A histidine on a surface loop of aspartate 1-decarboxylase lay at the center of the site addressed by this nanobody (VHH). Several binder side chains gathered around it, while others reached a neighboring helix and a strand near the target's C-terminus.

Target sequence: MQLSLLKAKIHRATVSHSELNYEGSIAIDGLLLEAAGLYEFEKVHIWNVTNGARFTTYAIRAEHGSGIISVNGGAARYVQVGDLVIVAAFAQMSEDEAAVFSPNLVYVDAANAMTHTNHSIPTQVA

Starting nanobody: EVKLVESGGGLVQPGGSLRLSCAASGRSFIIKTDGWYRQTPGKQRDLVAGIYKRGEIEYGDSVKGRFTISRDNTKNTVYLQMNSLKPEDTAVYYCAALVEDLSDYVAELYWGQGTQVTVSS

Structure prediction before any mutation:
Amino acid sequence: MQLSLLKAKIHRATVSHSELNYEGSIAIDGLLLEAAGLYEFEKVHIWNVTNGARFTTYAIRAEHGSGIISVNGGAARYVQVGDLVIVAAFAQMSEDEAAVFSPNLVYVDAANAMTHTNHSIPTQVA
Amino acid sequence: EVKLVESGGGLVQPGGSLRLSCAASGRSFIIKTDGWYRQTPGKQRDLVAGIYKRGEIEYGDSVKGRFTISRDNTKNTVYLQMNSLKPEDTAVYYCAALVEDLSDYVAELYWGQGTQVTVSS
């Protein structure tokens, strides 16, 4: 059985730019891409926490350590600068691979500076 | 626990050269990416140069062609060769590294203490 598992997540990053007239993409600080293990041109899902929009695009590298999160092209219609977004990527794998797999979870502060990574999400409590 | 130790800053005349070093030390870690940033008083830190895990290099626009970043993975040391220095290059230079602990695979961003580079006649 082939499963689709969360490979990587950048959690609640702030949209720094919205560039309607640029190539459709999401430009992401290269340091954050490295922390997430994401490749340039990799398919990503963007979940806008602020307004509820969800869309799919591909990642491109922004300047290392810049804190840039720029939503470009037609996707710019789904965000405003200052919105909180989750960037998520999924990998397909066998059940045997999934049994030992854990995602890269990337956490950032309000300036999109990376604070740490993790490989599990805490059990939800009330 | 990982520590970053910077060295090589100082005073130099315009047109001169300096070489900065940043050695990472600790137990059971890898460096995912590292590089150099600089800051002048009252301004944000700017990228000088970064090296990605796969060896790709990125330079800030104002230093392209004058500065060279390199890494010695056997020593976990990143270098910044600064040539043709200008007064505008005067700043505190920081190394930074995204370091993954191999015991739990948690990555954290570490910063050096900073080293002063002053370019004046």
């Amino acid at each position: 059985m082939q499963l689709s598992l969360l490979k990587a997540k950048i959690h609640r990053a702030t949209v720094s730019h919205s560039e309607l007239n640029y190539e459709g993409s999401i430009a992401i600080d290269g340091l954050l891409l490295e922390a997430a293990g994401l490749y340039e041109f990799e398919k990503v899902h963007i979940w806008n926490v602020t307004n509820g929009a969800r869309f799919t695009t591909y990642a491109i590298r922004a300047e290392h350590g810049s804190g840039i999160i720029s939503v470009n092209g037609g996707a710019a219609r789904y965000v405003q600068v200052g919105d909180l977004v989750i960037v998520a990527a999924f990998a397909q794998m066998s059940e045997d691979e999934a049994a030992v797999f854990s995602p890269n979870l990337v956490y950032v502060d309000a300036a999109n500076a990376m604070t740490h990574t993790n490989h599990s999400i805490p059990t939800q409590v009330a | 626990e990982v520590k970053l130790v910077e060295s090589g800053g100082g005073l130099v005349q315009p047109g001169g050269s300096l070489r900065l070093s940043c050695a990472a030390s600790g137990r059971s870690f890898i460096i995912k990416t590292d590089g150099w940033y600089r800051q002048t008083p009252g301004k944000q830190r700017d990228l000088v140069a970064g090296i990605y895990k796969r060896g790709e290099i990125e330079y800030g626009d104002s230093v392209k062609g004058r500065f060279t970043i390199s890494r010695d993975n056997t020593k976990n040391t990143v270098y910044l060769q600064m040539n043709s220095l200008k007064p505008e290059d005067t700043a505190v230079y920081y190394c930074a590294a995204l370091v993954e602990d191999l015991s739990d695979y948690v990555a954290e961003l570490y910063w050096g203490q900073g080293t002063q580079v002053t370019v004046s006649s």

All structures and binding outcomes described here were computed, and none was measured. Residues are numbered sequentially along each chain, without an antibody numbering scheme.

In the starting model, that histidine, target H64, was surrounded by binder T33, Y37, L47, Y52 and E58. Binder E56 formed a salt bridge with target R61, and CDR3 ran from the helix bearing target L31, E34 and A35 toward target T117 and H119. Each step below edited the working design, meaning the best variant so far, and was judged against it.

The first step, L98->R in CDR3, had a strongly negative predicted effect. The leucine had rested against target E34, A35 and M114, whereas the arginine variant could not be placed reliably on the target. A long, charged side chain probably suited this largely nonpolar patch poorly, despite the nearby glutamate.

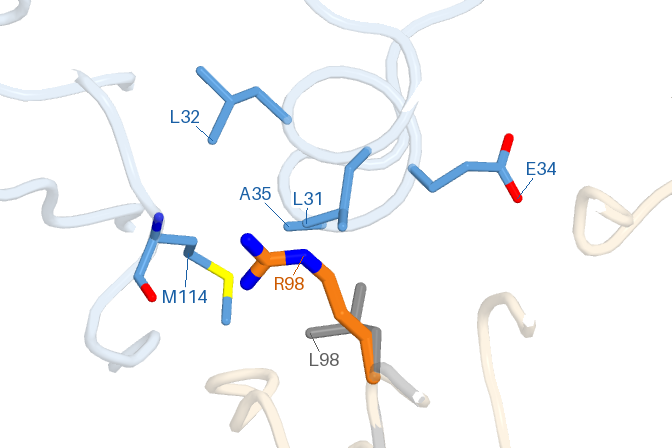
L98->R overlaid on the earlier pose near target E34, A35 and M114, with the old side chain gray, the new one orange and target residues blue. Each close-up shows one of several predicted models, with close polar atoms joined by dashes; a bond that most other predictions lack is treated as absent in the text.

For Y52->S in CDR2, the predicted effect was also sharply negative. The tyrosine had spanned target G30, E34, R61 and H64, linking the helix to the histidine loop. With serine, no dependable complex emerged, presumably because so short a side chain could not cover both surfaces.

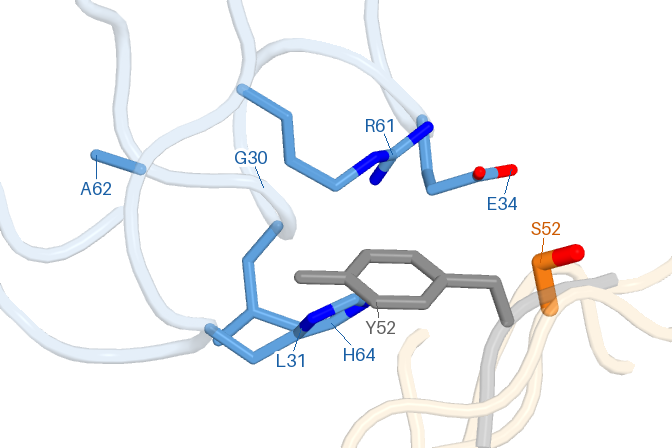
Y52->S beside target G30, E34, R61 and H64.

R54->L, in the same loop, produced a large negative predicted effect. The arginine had lain against target Y39, and the leucine variant had no well-defined position on the target. Arginine can offer a tyrosine both a flat, charged face and hydrogen bonds, which leucine may have been unable to replace.

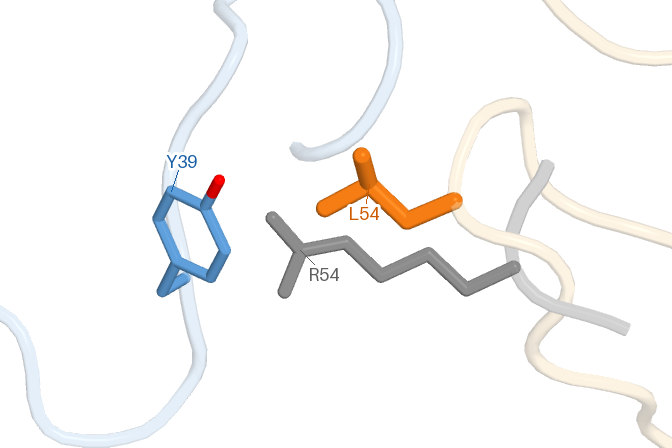
R54->L beside target Y39.

Next came binder D34->S in CDR1, and its predicted effect was positive. Aspartate and serine each only grazed target H64, so direct contacts did not explain the gain. Removing a negative charge near a site containing target E34 and E63 may have helped. S34 entered the working design.

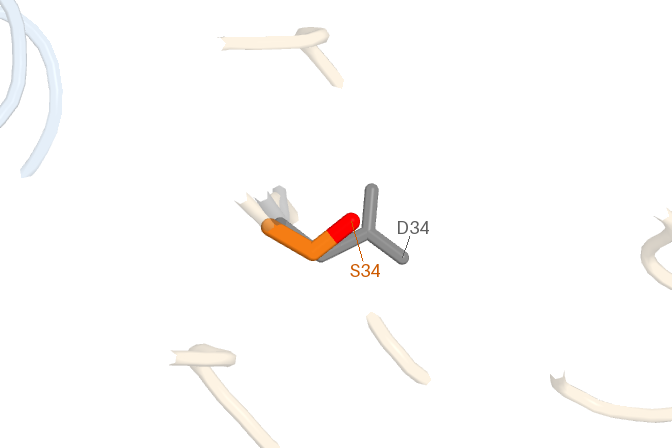
Binder D34->S, with no target residue close enough to be drawn.

E58->Y in CDR2 was predicted to have a strongly negative effect. The glutamate had sat against the like-charged target E63, but it had also hydrogen-bonded to the backbone of target H64. Tyrosine removed the charge yet gave no reliable complex, suggesting that the backbone bond mattered more than the repulsion.

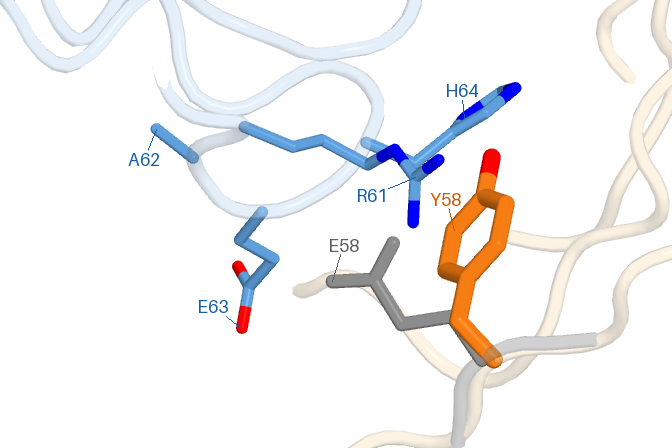
E58->Y overlaid on the earlier pose near target R61, E63 and H64.

With G35->V in CDR1, the predicted effect was heavily negative. The glycine had only brushed target H64, and the valine variant found no convincing placement. A position with little contact can still be short of room, and a branched side chain may have crowded the histidine or disturbed the binder's own backbone.

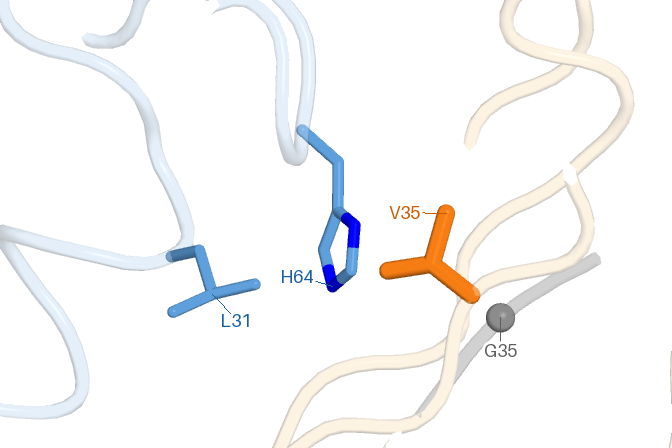
G35->V overlaid on the earlier pose near target L31 and H64.

Back in CDR3, L98->W had a large negative predicted effect. Leucine's fit against target E34, A35 and M114 gave way to an unresolved binding mode. Since both tryptophan and arginine fared badly, the likely constraint was size and shape, which hydrophobic character alone could not satisfy.

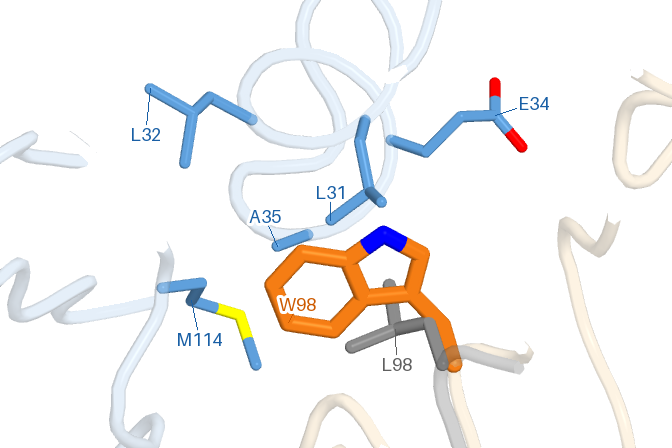
L98->W overlaid on the earlier pose near target E34, A35 and M114.

The predicted effect of L109->D, also in CDR3, was strongly negative. The leucine had made a nonpolar contact with target L31, and no trustworthy complex was obtained with aspartate. Burying a carboxylate there would probably strip it of water without supplying a polar partner.

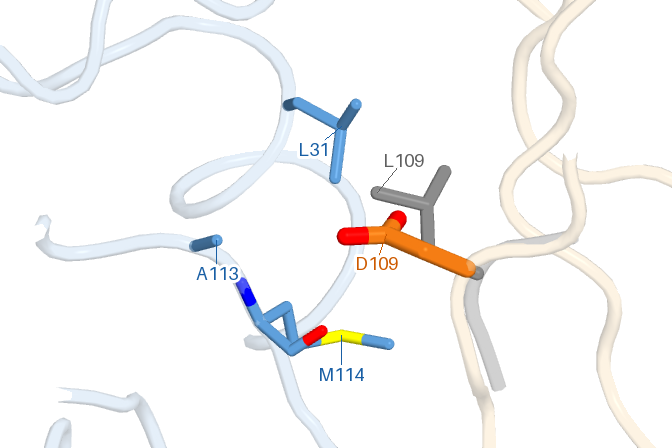
L109->D overlaid on the earlier pose near target L31, A113 and M114.

The following step, R54->T in CDR2, gave a sharply negative predicted effect. In this working design the arginine only skimmed target Y39, yet the threonine variant could not be positioned with confidence. So light a contact did not account for the loss, although the similar result with leucine suggested a role for arginine's length or charge.

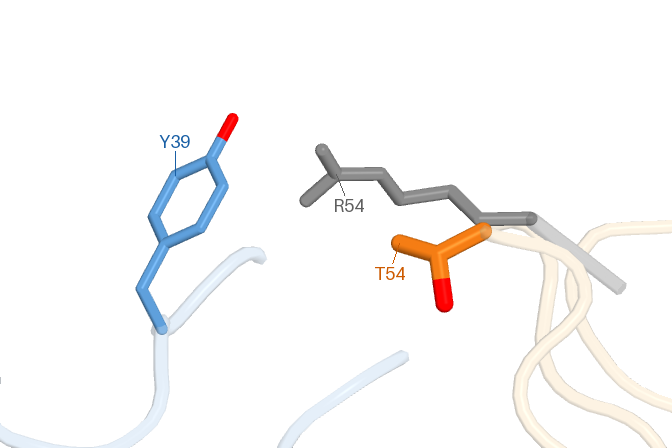
R54->T beside target Y39.

When L109->F was made in CDR3, the predicted effect was again strongly negative. Phenylalanine preserved the nonpolar character of the side chain facing target L31, but yielded no reliable arrangement of the two proteins. Together with the aspartate result, this implied that leucine's shape mattered as well as its hydrophobicity.

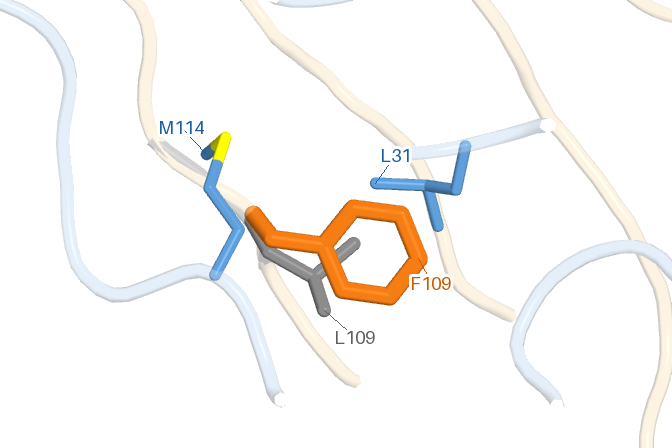
L109->F overlaid on the earlier pose near target L31 and M114.

A107->Q in CDR3 had a positive predicted effect. The alanine had lain against target T117 and hydrogen-bonded to it through the binder backbone. Glutamine kept the packing and part of that bonding, while also reaching target A35, touching it and hydrogen-bonding to its backbone. The longer amide side chain apparently bridged the target's strand and helix. Q107 joined S34 in the working design.

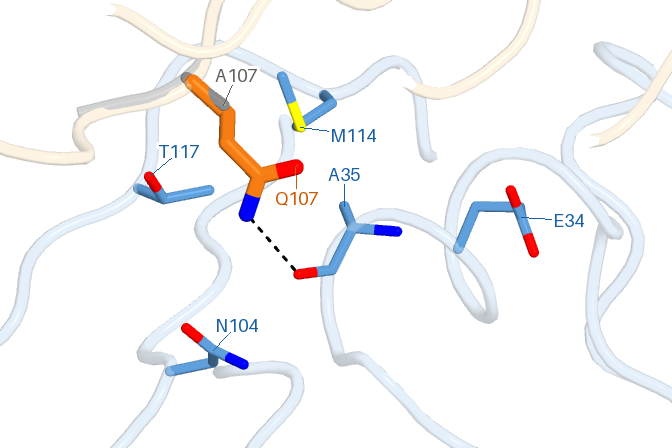
A107->Q among target A35, N104, M114 and T117.

For E58->V in CDR2, the predicted effect was large and negative. The glutamate had contacted target E63 and the backbone of target H64, whereas valine left the binding mode uncertain. Its side chain could form no hydrogen bond, which again pointed to the value of a polar group reaching that backbone.

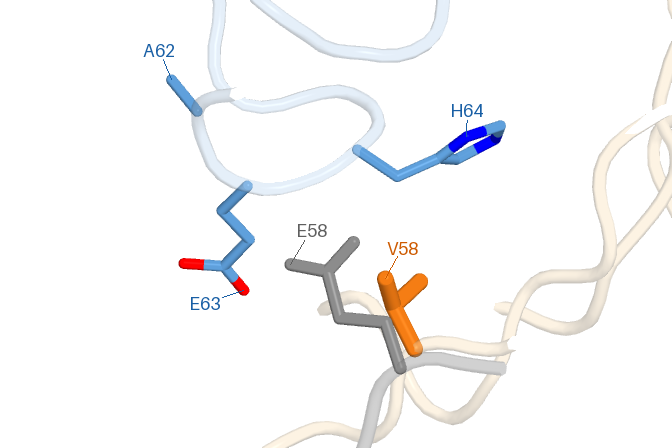
E58->V beside target A62, E63 and H64.

Y52->R, elsewhere in CDR2, brought a strongly negative predicted effect. Arginine might in principle have paired with target E34, but no credible complex replaced the one in which tyrosine covered target G30, E34, R61 and H64. As with serine, loss of the ring was the likely cause, perhaps compounded here by repulsion from target R61.

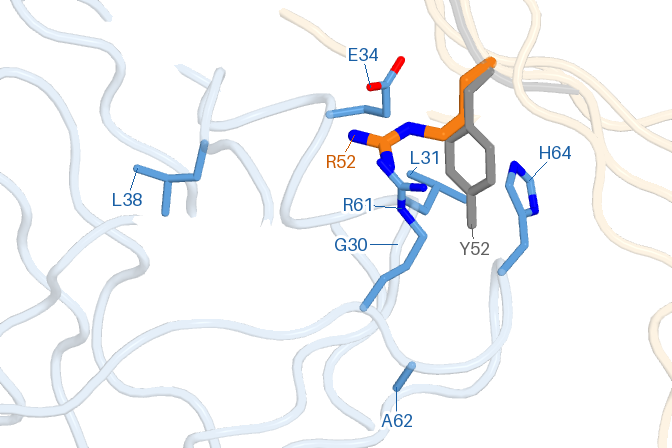
Y52->R overlaid on the earlier pose near target G30, E34, R61 and H64.

In CDR1, T33->A had a positive predicted effect. The threonine had pressed against target E34 and hydrogen-bonded to target H64, while alanine made only glancing contact with these and target L31. Around it, however, the backbone of binder S34 gained a hydrogen bond to target H64, and binder E58 settled against that histidine and lost its close charge opposition with target E63. The backbone of binder K53 gave up a hydrogen bond to target E34. The smaller side chain may have let the histidine loop seat better overall, and A33 was carried forward.

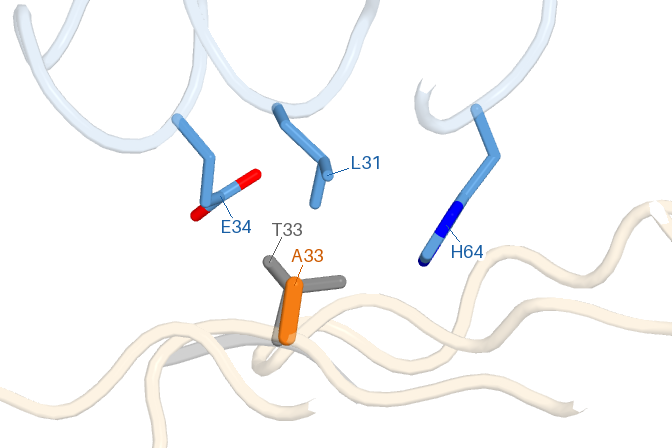
T33->A beside target L31, E34 and H64.

The predicted effect of Y105->G in CDR3 was essentially neutral. The ring's contact with target H119 disappeared, but the hydrogen bond from the binder backbone to that residue survived. The ring therefore seemed to contribute little at this edge of the site. With no clear gain, the working design kept Y105.

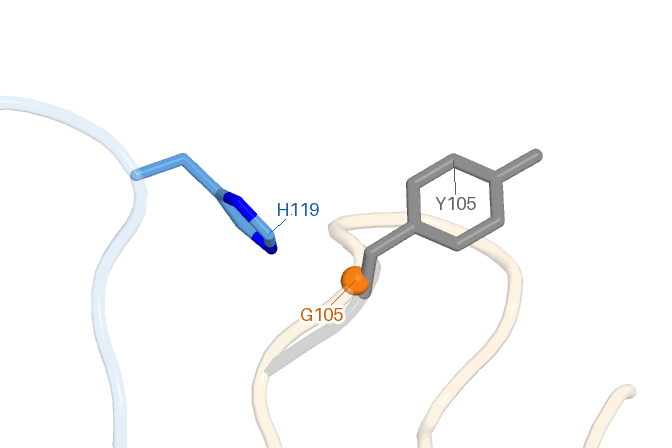
Y105->G beside target H119.

E58->T in CDR2 had a negative predicted effect. Glutamate had lain against target E63 and H64 and bonded to the histidine's backbone, whereas threonine scarcely reached H64. Binder R54 also lost a hydrogen bond that it had by then formed with target Y39. Although polar, threonine was probably too short to stand in for glutamate, and E58 stayed.

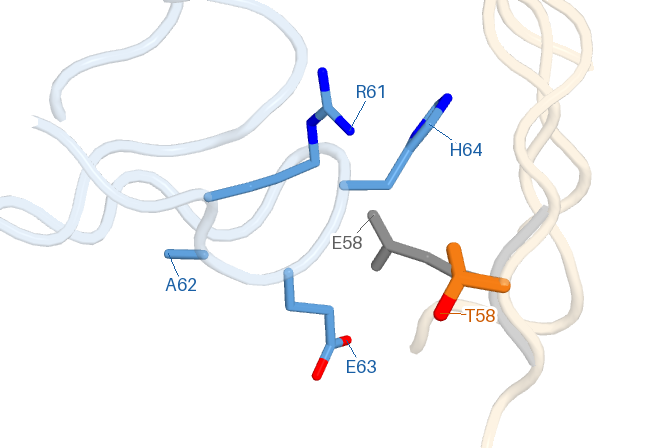
E58->T beside target R61, E63 and H64.

The best design overall combined T33->A, D34->S and A107->Q. It ranked far above the start in predicted binding, and its interface was modelled with moderate confidence.

Final nanobody: EVKLVESGGGLVQPGGSLRLSCAASGRSFIIKASGWYRQTPGKQRDLVAGIYKRGEIEYGDSVKGRFTISRDNTKNTVYLQMNSLKPEDTAVYYCAALVEDLSDYVQELYWGQGTQVTVSS

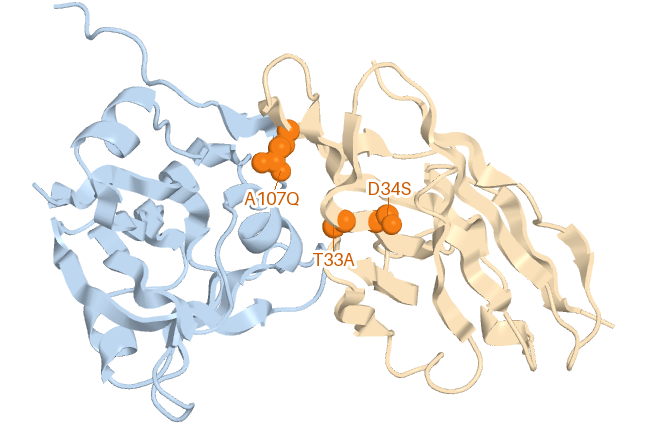
The whole final complex, with the target pale blue, the binder pale orange and the side chains that differ from the start as orange spheres.

Taken together, the predictions favored a binder that enclosed target H64 while leaving it room. That meant small residues at binder positions 33 to 35, an aromatic ring at 52 spanning helix and loop, and a glutamate at 58 reaching the histidine's backbone. Binder Y37 and L47 also contacted the histidine loop, K32 bonded to the backbone of target E34, and E56 paired with target R61, although none of these positions was varied.

Along the target helix, the predictions favored leucines at binder positions 98 and 109, with a glutamine at 107 connecting target A35 and T117. Arginine was preferred at binder position 54, beside target Y39, while position 105 appeared to need only its backbone. They disfavored charged or bulkier replacements for the two leucines, a branched side chain in place of binder G35, loss of binder Y52 or R54, and replacing binder E58 merely because a like charge lay nearby.